How does a small protein grip a surface that is both oily and charged? Our target, a GatB/YqeY domain-containing protein from Pseudobacteriovorax antillogorgiicola, presents helices where leucines and methionines lie among lysines and arginines. A binder has to cover the nonpolar patches while leaving those charges with partners or with water. Every structure and binding effect here is a computed prediction, and may be mistaken.

The target's sequence is MSLMEQIKGDLKDAMKAKDKFKTQVLRMVLSEFNYANTAPNAEGDDQMALKVLSSYHKRLVKSLDDYPEGDRRNDIQKEVALVALYLPAKVGAREVEAAIDKLFADTEERQFGVLMKSLMKQFGQKADGKLISTALKKRLGE

The starting binder, 66 residues long, is SEFLRRLAAIPDLDDKFIFILEETLPIQHEIADELGLHSFRARREFMLAANDDFEEFVDEVYRLQQ

Folding the sequences together gives this model.
Amino acid sequence: MSLMEQIKGDLKDAMKAKDKFKTQVLRMVLSEFNYANTAPNAEGDDQMALKVLSSYHKRLVKSLDDYPEGDRRNDIQKEVALVALYLPAKVGAREVEAAIDKLFADTEERQFGVLMKSLMKQFGQKADGKLISTALKKRLGE
Amino acid sequence: SEFLRRLAAIPDLDDKFIFILEETLPIQHEIADELGLHSFRARREFMLAANDDFEEFVDEVYRLQQ
């Protein structure tokens, strides 16, 4: 089952259950897919949907800077948590450091830009670019 | 109309609601663009308000169909 099909199915279930919060969140996710004018295709049926969803999640987190403490901010925080359930688990510093160690063992390349491009391609949406760049800079400085 | 024909061809009520939502979302985004709602916050607030109206419609249809 594709990510899009899962979200639509979960939306139908939330509507039947009268779960107003989940219905609202999943409708906003569907709206984001529509706005990006993106539909999964058979060969990467989740790839584009995952990119859109990951981008939406990041923008939600960023938007908290604009909301004072209160109900609206609390709702966005709950939305962030709900959206995250559809995203793959993020890797941490340990996994990134291990990948850098392996890359250093596999190649003599040591230019930051080349190594950073390779690591970004390897991790995709599973790791924060800032986490990768920080770990790589630290390792190169050792 | 083509919209009504396609809607009538969907047998399940919940699937009809998803179809209606999917057909109206592009119009809502076009309206937001025309109103100059370009920031994430402004567009999100507009889309939330539009979705609240749709949810009220859905709830009323469920109530009338009991």
């Amino acid at each position: 089952m594709s990510l899009m099909e899962q979200i639509k199915g979960d939306l139908k279930d939330a509507m039947k259950a009268k779960d107003k919060f989940k219905t609202q969140v999943l409708r906003m996710v569907l709206s984001e897919f529509n706005y990006a004018n993106t539909a999964p295709n058979a060969e990467g049926d989740d790839q584009m949907a995952l990119k859109v969803l990951s981008s939406y999640h990041k923008r939600l987190v960023k938007s908290l800077d604009d909301y004072p403490e209160g109900d609206r901010r609390n709702d966005i925080q709950k939305e962030v948590a709900l959206v995250a359930l559809y995203l793959p688990a993020k890797v941490g510093a340990r996994e990134v450091e291990a990948a850098i160690d392996k890359l250093f063992a596999d190649t003599e390349e040591r230019q930051f830009g080349v190594l950073m491009k390779s690591l970004m391609k390897q991790f995709g949406q599973k790791a924060d670019g800032k986490l990768i760049s920080t770990a790589l800079k630290k390792r190169l400085g050792e | 109309s083509e919209f009504l024909r396609r809607l009538a061809a969907i047998p399940d009520l919940d699937d009809k609601f998803i179809f209606i939502l999917e057909e109206t979302l592009p119009i809502q985004h076009e309206i937001a663009d025309e109103l100059g709602l370009h920031s994430f916050r402004a567009r999100r607030e507009f889309m939330l308000a539009a979705n609240d109206d749709f949810e009220e419609f859905v709830d009323e249809v469920y109530r009338l169909q009991q």

Mutations are always in the binder. We compare each mutant with the template, meaning the best design so far.

We begin with I18Y and H29E, in helix 2. I18 rests against target L11 and K12, while H29 hydrogen-bonds to target S31 and leans on Y35. Predicted binding is reduced. Y18 keeps only K12, and E29 bonds to target S31 and N34 but leaves Y35. Either lost packing contact could be responsible.

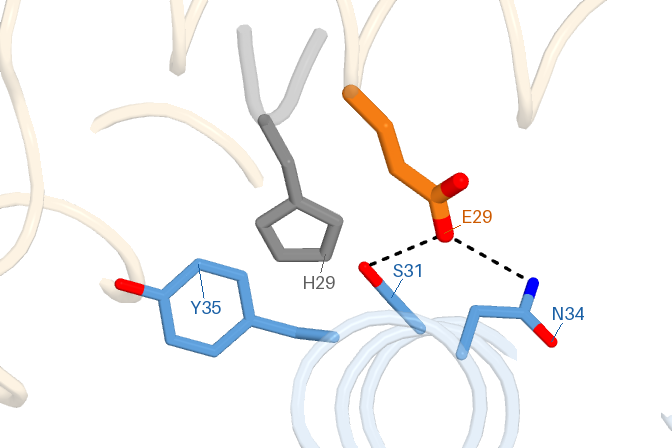
H29E beside target S31, N34 and Y35, with the old side chain gray, the new one orange and target residues blue. Throughout, dashed lines are the polar contacts of just the one model drawn; a bond that most other predictions lack is treated as absent in the text.

Next we combine E22N in helix 2 with D52R and E55Q in helix 3. E22 pairs with target K8, D52 grazes target Q24, and E55 lies along target K20, T23 and R27, forming a salt bridge with the arginine. Computed binding goes up, and this becomes the template. Q55 hydrogen-bonds to R27, while N22 and R52 hardly reach the target. Binder D12 gains a salt bridge to target K12, but others are lost, so the contacts offer no simple explanation.

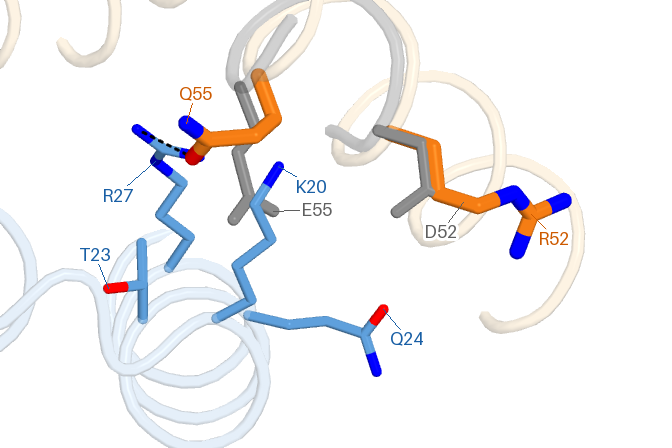
E55Q and D52R with target K20, T23, Q24 and R27.

What about Q55M, at the glutamine bonded to target R27? It is expected to hurt. Methionine settles against target M15 and T23, but the hydrogen bond disappears, suggesting that a polar partner for R27 is worth more here than extra packing.

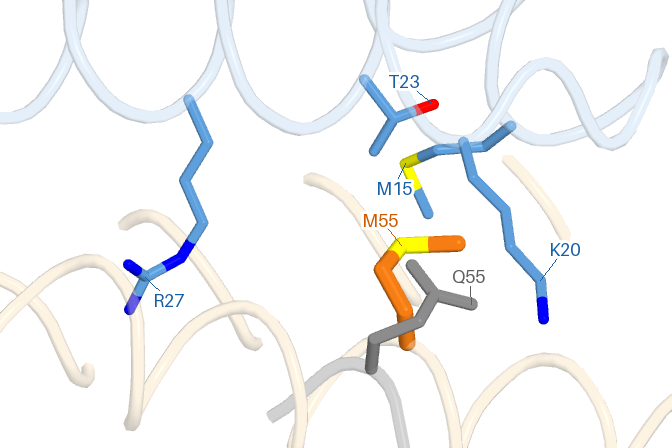
Q55M with target M15, K20, T23 and R27.

Farther along helix 3 we try Y62M, where tyrosine just brushes target M15. Predicted binding is sharply reduced. M62 finds no lasting partner, and binder D14 and I18 lose packing on target M15 and L11. So slight an original contact does not explain so large a drop.

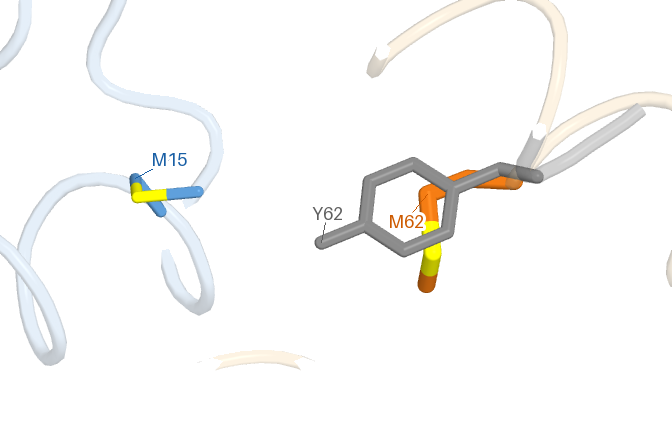
Y62M near target M15.

Now take D12S with R44F. D12, in a loop, pairs with target K12; R44, in helix 3, lies against target L60 and pairs with E79. By the model, this mutant is far less likely to bind. S12 loses touch, while F44 nestles among target M28, L60 and I76. The added nonpolar contact apparently cannot repay two lost salt bridges, though we cannot separate the mutations.

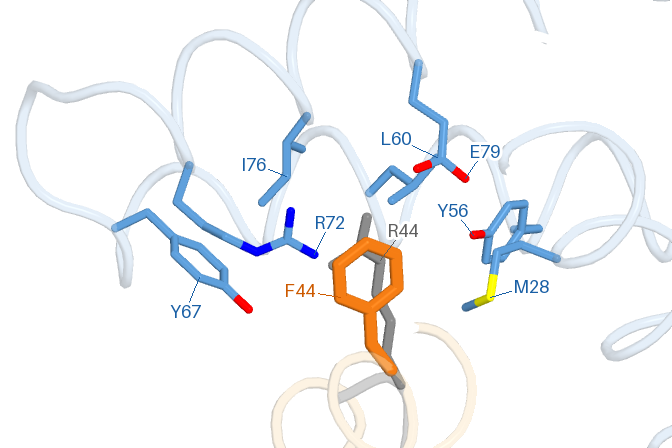
R44F among target M28, Y56, L60, Y67, R72, I76 and E79.

In T24S with R41E, the threonine has no regular target partner, while R41 packs against and hydrogen-bonds to target Y67, close to the like charge of R72. Computed binding goes down steeply. S24 stays out of contact, and E41 gives up Y67 and sits near target D66. Binder E45 also loses its bond to Y67. Lost contacts and acid-to-acid repulsion are plausible causes, although T24S may contribute.

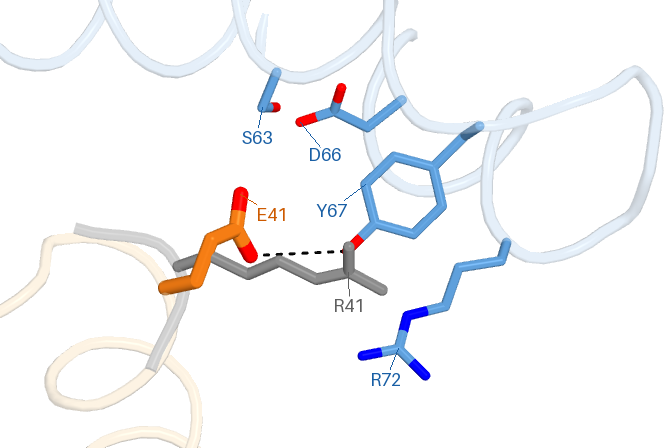
R41E with target S63, D66, Y67 and R72.

Then come L21Y, L25H and R52L. In helix 2, L21 touches target R27, and L25 covers target L30, S31 and N34; R52 only skims target Q24. Together they are predicted to impair binding severely. No reliable bound structure emerges, so we have no new contacts to read. A polar histidine may suit the L25 patch poorly, but that is conjecture.

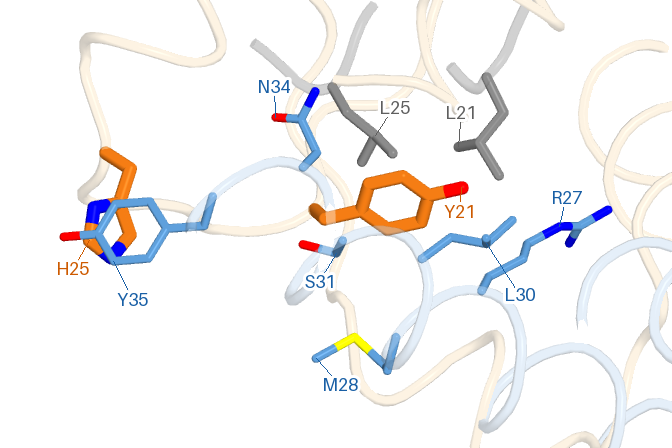
L25H and L21Y, overlaid on the template's pose, with target R27, M28, L30, S31, N34 and Y35.

L48H alters a helix 3 leucine that sits on target Q24 and M28. This is expected to hurt a great deal. Histidine keeps both neighbors and even adds hydrogen bonds to Q24, but binder N51 loses its hold on that residue. Perhaps burying a polar ring beside methionine costs more than the new bonds return.

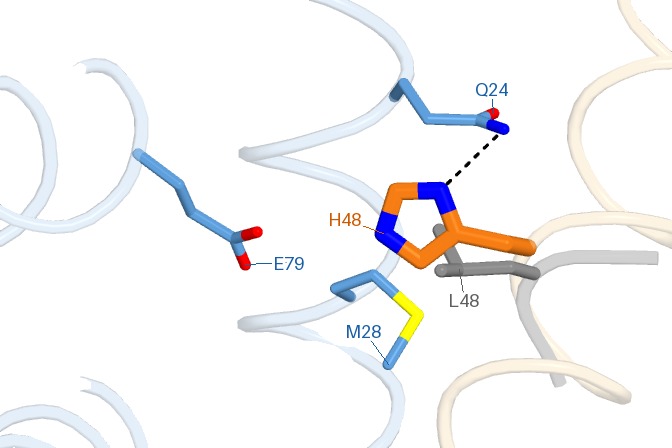
L48H with target Q24, M28 and E79.

We return to the tyrosine at the edge of target M15 with Y62E. Predicted binding is improved, and we carry E62 forward. It forms a salt bridge with K18, in a target loop, while binder D12 and D14 both gain bridges to target K16. The benefit may come from this wider pairing with lysines as much as from any one bridge.

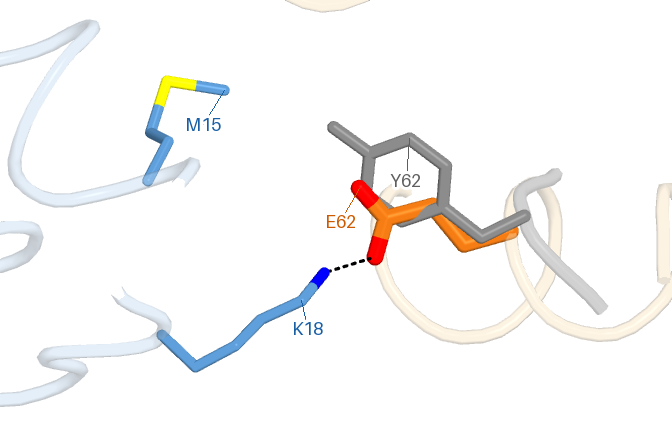
Y62E with target M15 and K18.

Consider R41I with D59Q. R41 holds target Y67, and D59, also in helix 3, pairs with target K20. The model makes binding much less likely, and cannot place the binder with confidence. Isoleucine cannot supply arginine's hydrogen bond, nor glutamine a salt bridge, so either loss might matter.

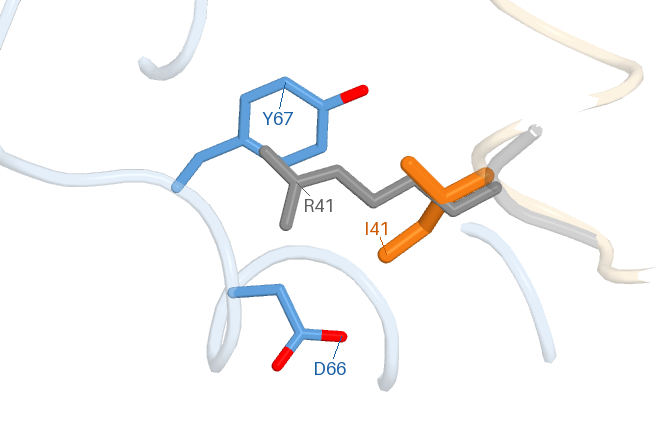
R41I with target D66 and Y67.

N22V replaces an asparagine in only glancing contact with target K8, L30 and N34. Predicted binding is essentially unchanged, so N22 stays. Valine makes no persistent contact, as we might expect at the fringe of an interface.

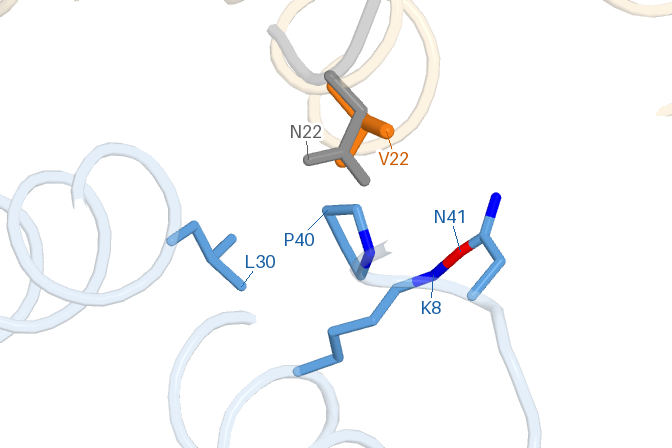
N22V with target K8, L30, P40 and N41.

Our next pair is L21W and N51D. Both old residues touch target R27, from helices 2 and 3, and N51 also rests on target Q24 and bonds to its backbone. The pair is predicted to improve binding, and joins the template. W21 spans R27 and target L30 and hydrogen-bonds to the backbone of R27. D51 forms a salt bridge with R27 and hydrogen-bonds to Q24. A broad ring and a carboxylate suit arginine's long stem and charged tip, although neither mutation can claim the gain alone.

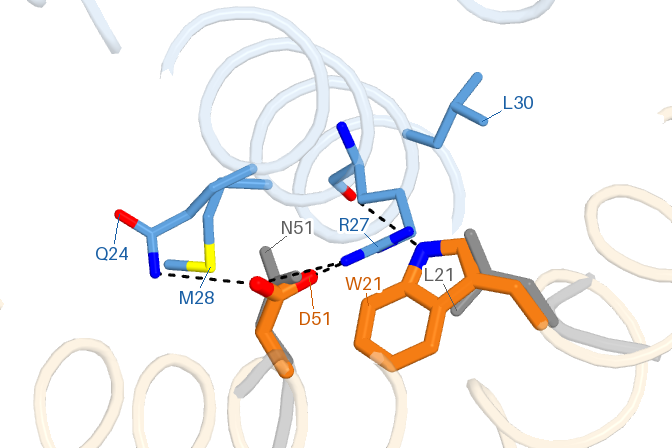
N51D and L21W with target Q24, R27, M28 and L30.

With N22M we revisit the asparagine that now skims target K8 and L30. Computed binding holds about level, and the template stands. Methionine packs against both, but binder W21 and L25 lose their contact with L30, so one contact may simply displace others.

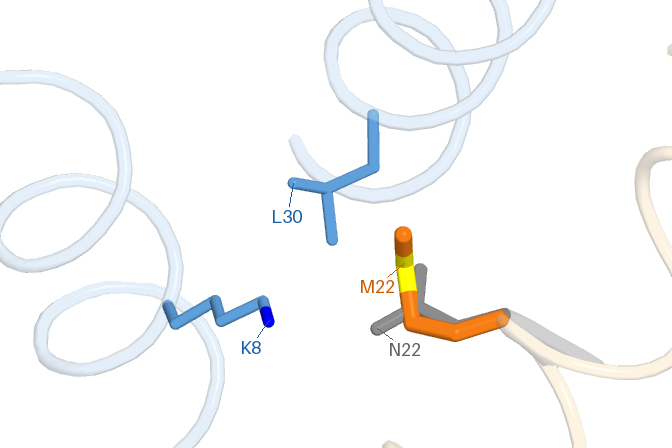
N22M with target K8 and L30.

Now we make D15S and E45K. D15, in helix 2, pairs with target K12; E45, in helix 3, hydrogen-bonds to target Y67 and pairs with R72. Predicted binding is greatly reduced, with no dependable bound arrangement. Removing two acids and putting a lysine near R72 probably spoils the charge match, though their shares are unknown.

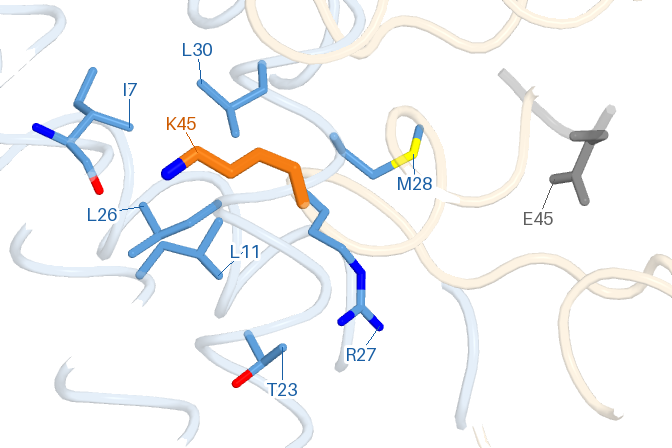
E45K, overlaid on the template's pose, with target I7, L11, T23, L26, R27, M28 and L30.

E62M changes the glutamate paired with target K18. The mutant is about as likely to bind, by the model, and we keep E62. Methionine again has no stable partner, so the K18 bridge looks dispensable here. Why was M62 so costly earlier? W21 and D51 may now compensate, but the contacts do not settle it.

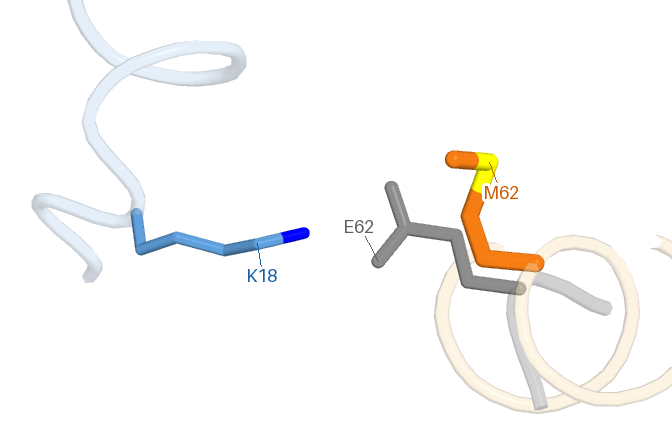
E62M beside target K18.

We also test W21Y with E62Y. W21 covers target R27 and L30 and bonds to the R27 backbone, while E62 pairs with target K18. Computed binding falls a long way, and no trustworthy complex is found. Since earlier templates tolerate Y62, suspicion falls on Y21, which may not reproduce tryptophan's fit, though it is never tested alone.

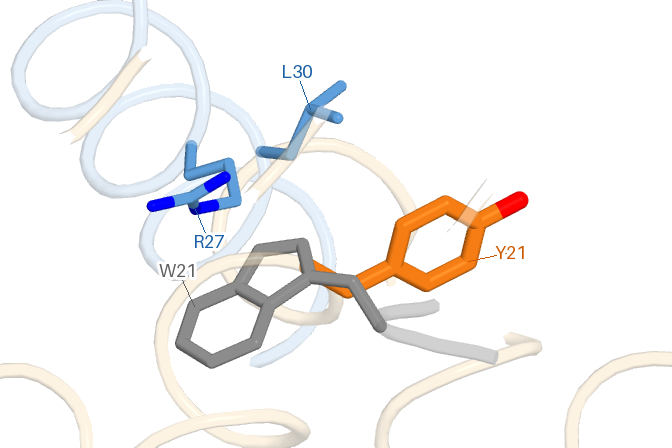
W21Y, overlaid on the template's pose, with target R27 and L30.

The best design overall is therefore the template that gained L21W and N51D, and it also carries E22N, D52R, E55Q and Y62E. Its interface is confidently modelled, and its predicted binding is much improved over the start.

Its sequence is SEFLRRLAAIPDLDDKFIFIWNETLPIQHEIADELGLHSFRARREFMLAADRDFQEFVDEVERLQQ

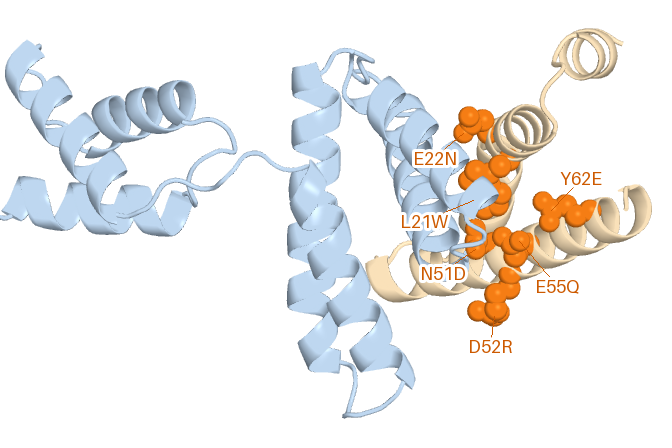
The final complex, with the target pale blue, the binder pale orange and side chains that differ from the start as orange spheres.

So what does this target want? The predictions favor surrounding its R27 with binder W21, D51 and F54, plus a hydrogen-bonding side chain such as glutamine at 55. They favor keeping nonpolar packing from binder F17, I18, L25, F40, M47 and L48, with H29 reaching target S31 and Y35. Acids at binder 12, 14, 15, 45 and 59 meet the target's basic residues, while binder R41 and R44 serve target Y67 and E79. Many of these assignments rest on modelled contacts or combined mutations. Binder position 22 appears permissive, and 62 depends on context.

The predictions argue against histidine at binder 48 and methionine at 55 and, less certainly, against tyrosine at 21, charge reversals at 41 or 45, and trading established salt bridges for nonpolar contact.